Client: The site on Immunity protein 74 from Microbulbifer mixes greasy leucines and prolines with several glutamates and an arginine. How does a nanobody cover the nonpolar surface without stranding the charges beside it?

The target sequence is: MIKEIARGHIVLQTEHGTVTILGEALLPGYGSPDFIAYENSINEWDEPKGELIGCDLKKKILRQLLSDAKERNIKIEIE

The starting nanobody is: QVQLVESGGGLVQPGGSLRLSCAASGFTLSNHGMSWVRQAPGEGFEWVSSILRSGRVYDGDSAKGRFTTSRDDAKNTLYLQMSNLQPEDTGVYYCATLIIGSNGKPEKSWGQGTQVTVSS

Predicted structure:
């Protein structure tokens, strides 16, 4: 689940751990994306701290981010 | 103090072109995502485009194929090059961003807007 959305990051809790995804918030409410998430920022877990995130888990993280965002009516684009 | 000042609006015939400018002061423009939004008379705001800190541009439906968003980091200025303007593009154009307010939380910062009128 999305635990935090800040101007420069999102904190996402998954069944495999918690990760901070870097990005950029845009002006909400006018039709733009609400947040642009940087795929290449998904490298290490926050919890368990310091463990590397492999390509398969990275894909799962991105799918969960988009799914959780859709439930909250948050428009996220991935770069 | 953070300030955004739009300019370059005016009266233009259909099919014409304008370049809007947004001069920023009180912050470094390239450290923020910047957006253009517009408001037609009697309507709500419509997102036109955004430029990310990286320089990547996201266009709304109204901008695709006709408008180009750019910035000049040395001049701390955001631009919107508009071409093939039509009467439905008439409105007040604003640049806007999120800044960190005095309470440490993001706040929207807006310019005063510049009027674009497309009339035959």

Consultant: In the starting model, binder L52, Y58 and L98 lie against a nonpolar patch made of target A25, L26, L27 and I36, while framework residues gather around target Y30. Binder R53 and R56 pair with target E24 and E79, and binder H32 hydrogen-bonds to target R7. Numbering runs sequentially along each chain, without an antibody scheme. All structures and outcomes here are computed, not measured, with each effect judged by comparing predicted interfaces.

Client: What does L52F do in CDR2?

Consultant: It is predicted to be harmful, so the starting sequence remains the working design. The leucine rests against target E24, L26 and I36, whereas the phenylalanine candidate cannot be placed reliably. Both side chains are nonpolar, which suggests that the ring's size or shape is the trouble.

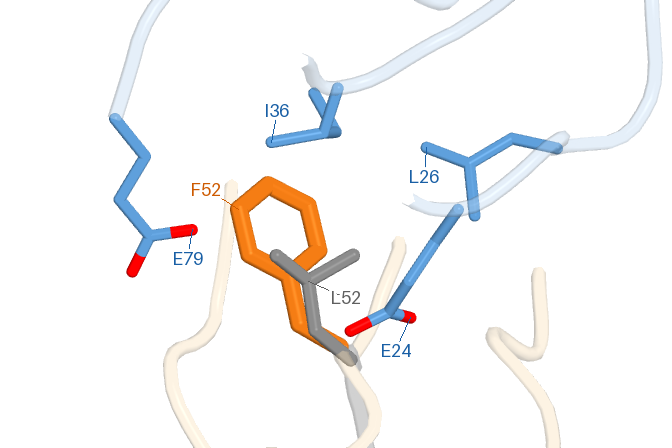
L52F beside target E24, L26, I36 and E79, with the old side chain gray, the new one orange and target residues blue. Only one of the repeated predictions is pictured each time, with dashes for its possible hydrogen bonds; only those that persist from model to model count as bonds in the text.

Client: And K108Q, in CDR3?

Consultant: Computed binding goes up, and K108Q enters the working design. Lysine touches target L27 and P28. Glutamine keeps only L27, but binder L98 now reaches target L26 and binder W110 reaches target L27. Removing a charge may help this nonpolar loop settle against the binder.

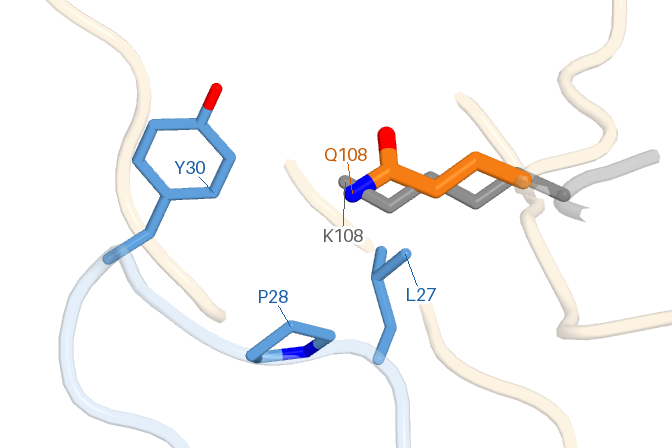
K108Q with target L27, P28 and Y30.

Client: What about L52F/I100L?

Consultant: The pair comes out behind in the prediction. Binder L52 contacts target E24, L26 and I36, and binder I100 leans on target R7, but the candidate has no dependable binding arrangement. Since L52F is unfavorable alone, the effect of I100L is unclear.

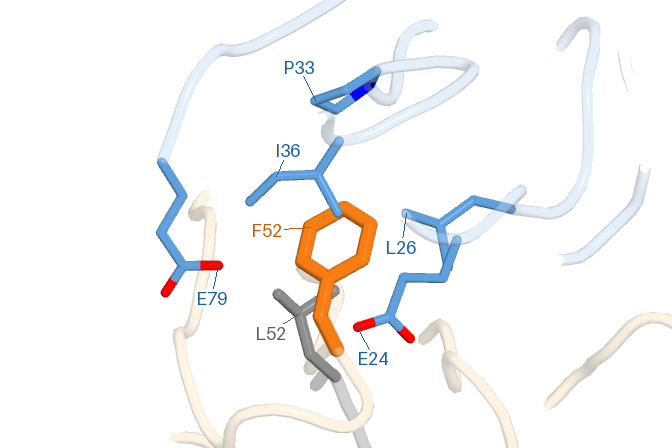
L52F near target E24, L26, P33, I36 and E79.

Client: How does G33D in CDR1 fare?

Consultant: It brings a large predicted loss. The glycine backbone hydrogen-bonds to target E24, and with aspartate no convincing complex emerges. A carboxylate here probably crowds a close approach and repels that glutamate.

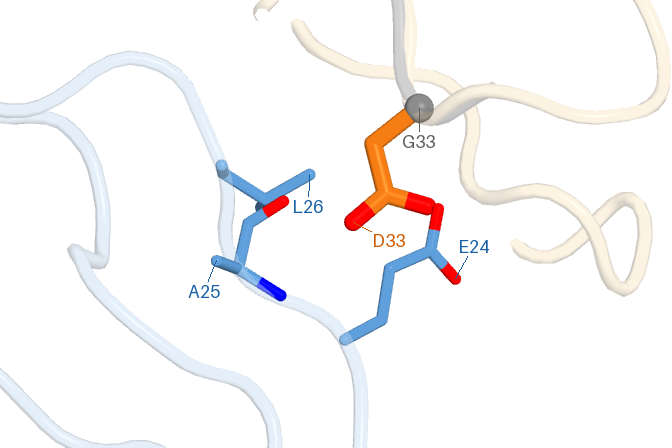
G33D laid onto the earlier design's pose, with target E24, A25 and L26.

Client: Suppose the candidate carries R56L/L98F.

Consultant: That is inferior by the score. Binder R56 forms a salt bridge with target E79, and binder L98 sits against target A25 and L26. The candidate's placement is uncertain. Leucine cannot make the bridge, and phenylalanine may be too bulky, so either edit could be responsible.

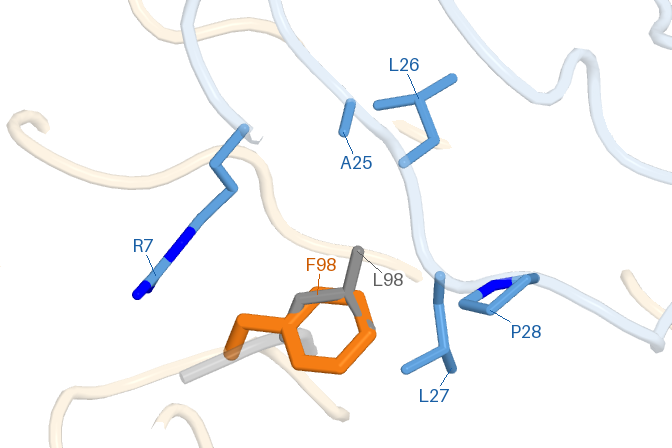
L98F among target R7, A25, L26, L27 and P28.

Client: What happens with Y58D in CDR2?

Consultant: Computed binding goes down sharply. Tyrosine lies across target I36 and E77 and hydrogen-bonds to target E79. The aspartate's contacts cannot be assigned with confidence, but it presumably gives up the ring's packing while bringing negative charge toward two glutamates.

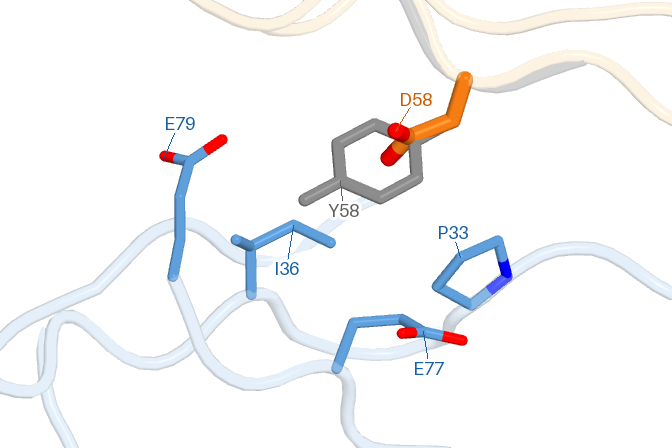
Y58D overlaid on the earlier design's pose, with target P33, I36, E77 and E79.

Client: And S50W/Y58N, both in that loop?

Consultant: This candidate comes out far behind in the prediction, with no trustworthy fit. In the working design, the small S50 touches target L26, and Y58 meets target I36, E77 and E79. Tryptophan may lack room, and asparagine cannot cover what tyrosine covers, but their effects cannot be separated.

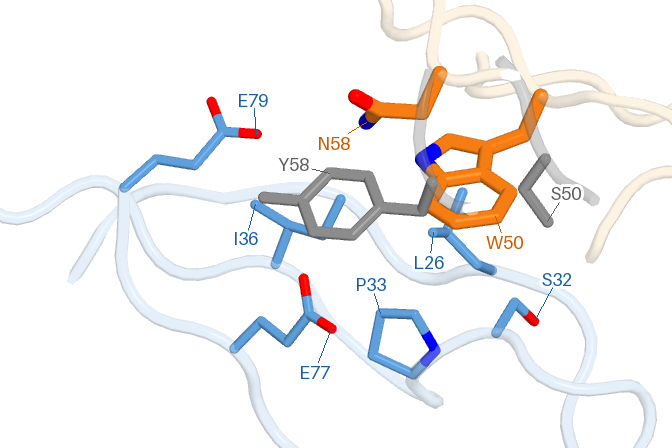
S50W/Y58N with target L26, S32, P33, I36, E77 and E79.

Client: What does I100D do in CDR3?

Consultant: It gives a large predicted gain and joins K108Q in the working design. Isoleucine merely rests against target R7, while aspartate keeps that contact and adds a salt bridge. Binder L98 also gains contact with R7, and binder P106 with target A6. The likely lesson is that a nonpolar residue beside a target charge can be a missed chance for an ion pair.

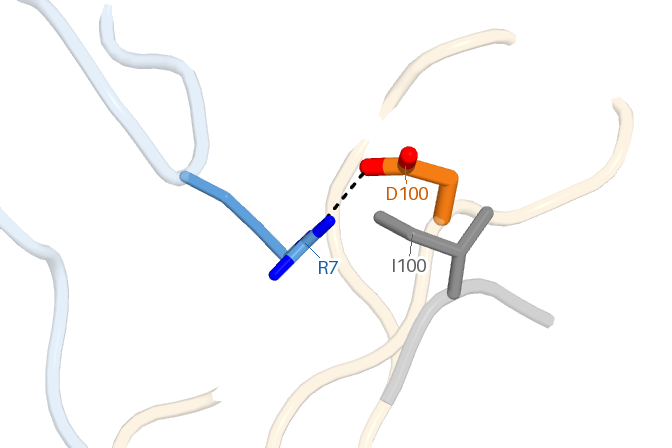
I100D and target R7.

Client: How about L52T/L98I?

Consultant: The pair is superior by the score, and both edits are kept. Threonine retains target I36 but lets go of E24 and L26. Isoleucine holds target R7, A25 and L26 and adds L27. Binder R56 gains a salt bridge to target E77, and binder Y58 meets target P33. Hydrogen bonds from binder H32, G33 and W47 to target R7, E24 and Y30, respectively, disappear. Better packing and the new bridge may outweigh them, though neither edit can be credited alone.

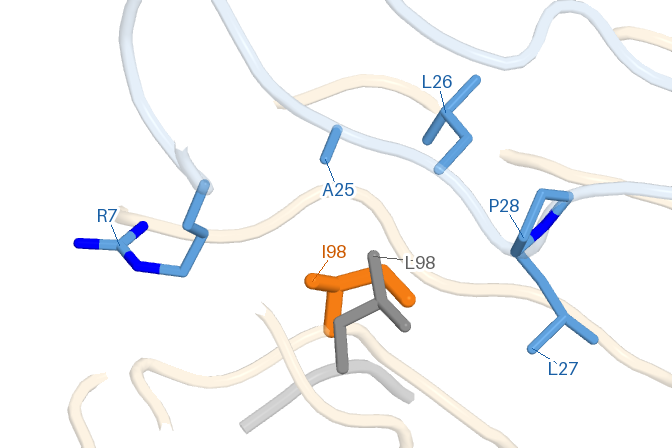
L98I with target R7, A25, L26, L27 and P28.

Client: What about S54G in CDR2?

Consultant: It is predicted to be harmless but no help, so serine stays. The serine only grazes target E79, and glycine makes no consistent contact, so there seems little to lose.

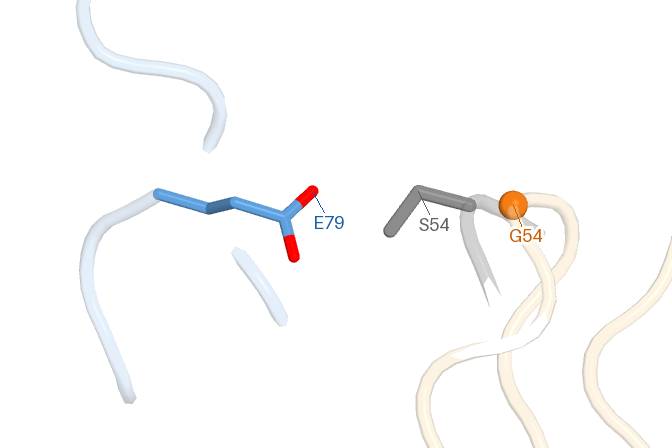
S54G near target E79.

Client: And G33K?

Consultant: It is predicted to be very harmful. Glycine now just brushes target E24 and L26, and the lysine candidate finds no reliable placement. Lysine might seem a natural partner for E24, but with both charges faring badly here, limited space or the cost of burying a charge is a likelier explanation than repulsion alone.

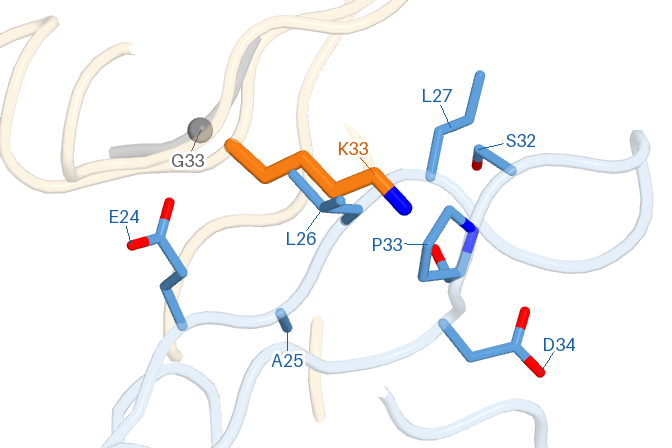
G33K laid onto the earlier design's pose, with target E24, A25, L26, L27, S32, P33 and D34.

Client: How does S50R compare?

Consultant: It is far inferior by the score. Serine skims target L26 and S32, while arginine presses against L26 and hydrogen-bonds to S32. However, binder Y58 loses target I36. A long, charged side chain may disturb neighboring packing at a cost its own contacts cannot repay.

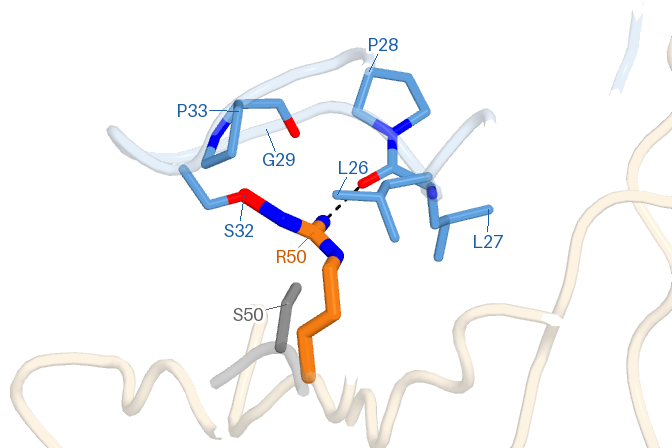
S50R beside target L26, L27, P28, G29, S32 and P33.

Client: What comes of G33A/V57T?

Consultant: The pair comes out ahead in the prediction, and both enter the working design. Alanine turns glycine's marginal contact with target L26 into steady packing, while binder position 57 has no stable target contact before or after. Binder Y58 gains target L26 and S32, and binder W47 trades target G31 for G29. Binder F45 and Q108 lose target Y30 and L27, respectively. A methyl plausibly fits where larger, charged groups do not, although V57T could contribute indirectly.

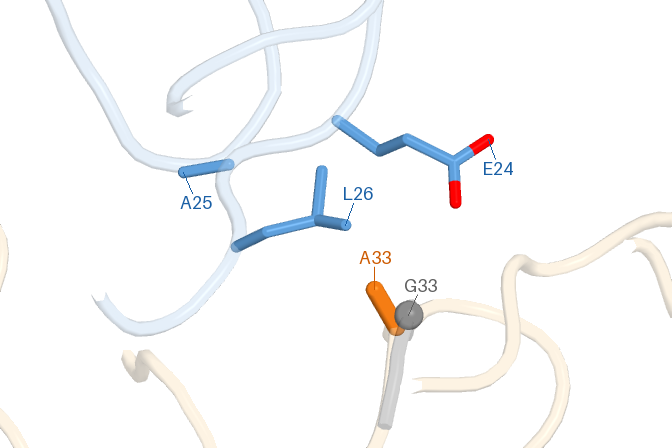
G33A with target E24, A25 and L26.

Client: What about S35R in CDR1?

Consultant: Computed binding goes down steeply. Serine sits against target L27. Arginine keeps that contact and hydrogen-bonds to target S32 and the backbone of L27 and P28. Binder Q108 regains target L27, while binder Y58 loses target L26. These contacts alone do not explain so large a drop, but burying a bulky charge may be costly.

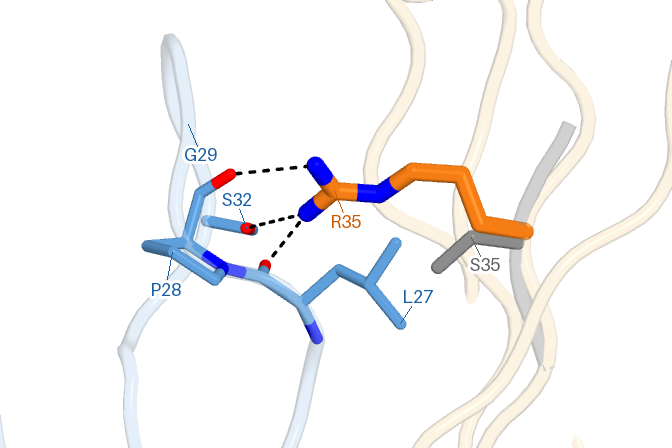
S35R beside target L27, P28, G29 and S32.

Client: And R53Y in CDR2?

Consultant: The prediction is about level, so arginine stays. Both residues make a backbone hydrogen bond to target E24, but tyrosine loses the packing against E24 and the hydrogen bond to target Y38. Binder N31, A33 and S54 gain hydrogen bonds to target Y38, E24 and E79, respectively, while binder W47 and Y58 lose target Y30 and L26. The changes appear to cancel.

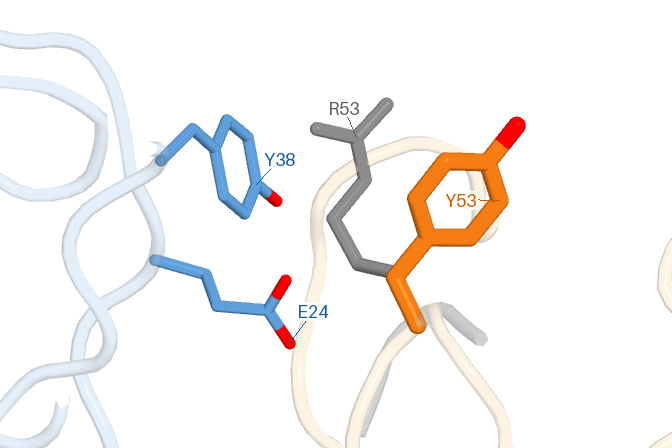
R53Y with target E24 and Y38.

Client: How does R56A/D100L fare?

Consultant: It causes a large predicted loss. The salt bridges from binder R56 to target E77 and from binder D100 to target R7 vanish, leaving alanine faintly touching target E79 and leucine faintly touching R7. Binder N31 and H32 also lose R7, and binder A33 loses target L26. Renewed framework contacts with target Y30 and G31 apparently cannot compensate. This suggests the ion pairs matter, without showing each one's share.

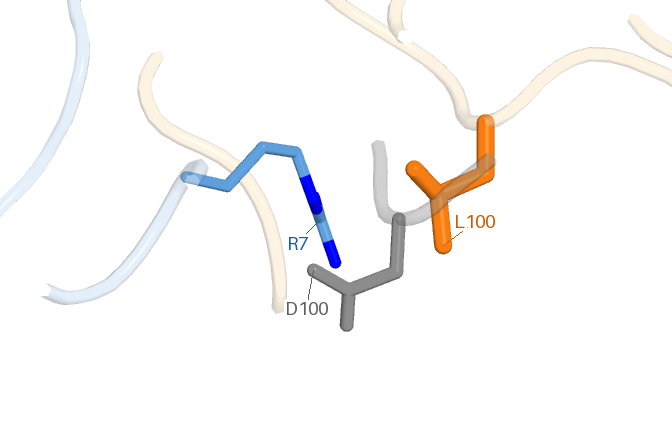
D100L and target R7.

Client: What does N31E do in CDR1?

Consultant: Computed binding is essentially unchanged, and the edit is not kept. Either residue hydrogen-bonds to target R7 through its own backbone. The glutamate forms no salt bridge, so simply putting an acid near that arginine seems insufficient.

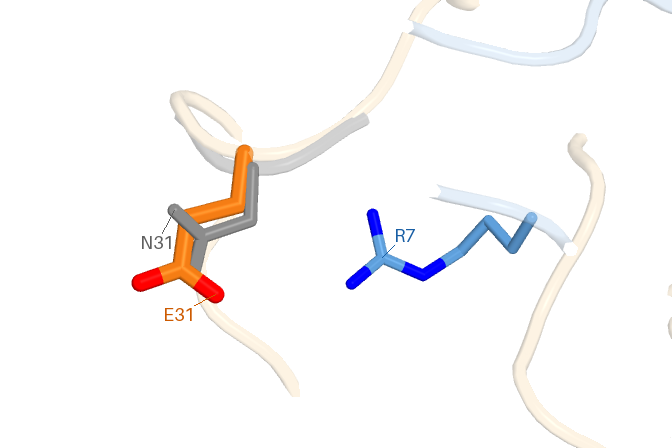
N31E and target R7.

Client: Which design is best overall?

Consultant: The one carrying G33A/L52T/V57T/L98I/I100D/K108Q. It comes out far ahead of the start in the prediction, with a confidently modelled interface.

Its sequence is: QVQLVESGGGLVQPGGSLRLSCAASGFTLSNHAMSWVRQAPGEGFEWVSSITRSGRTYDGDSAKGRFTTSRDDAKNTLYLQMSNLQPEDTGVYYCATIIDGSNGKPEQSWGQGTQVTVSS

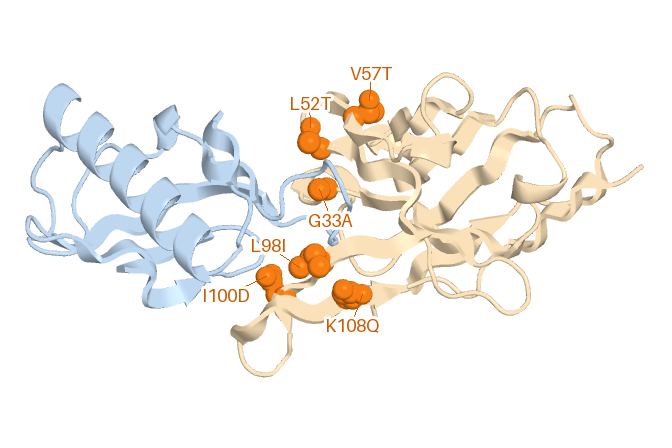
The whole final complex, with the target pale blue, the binder pale orange and side chains that differ from the start as orange spheres.

Client: So what does this target want from a binder?

Consultant: The predictions favor a closely fitted nonpolar center flanked by matched charges. On the binder, that means aspartate at 100 facing target R7, the clearest single gain, and probably arginine at 56 facing target E77. Between them, they favor tyrosine at 58 across target L26, S32, P33 and E77, and an aliphatic residue such as isoleucine at 98 against target A25, L26 and L27. Binder W47 covers the loop around target Y30, and neutral glutamine is preferred to lysine at 108. Small residues suit binder positions 33, 35, 50 and 52, though the support for A33, T52 and I98 comes from paired edits. Positions 31, 53 and 54 each tolerate the one replacement tried.

The predictions argue against a charge at 33, arginine at 35 or 50, phenylalanine at 52, aspartate at 58, and removing both salt bridges together. Near target L26 and L27, they favor a compact fit over extra hydrogen bonds from a bulky, charged side chain.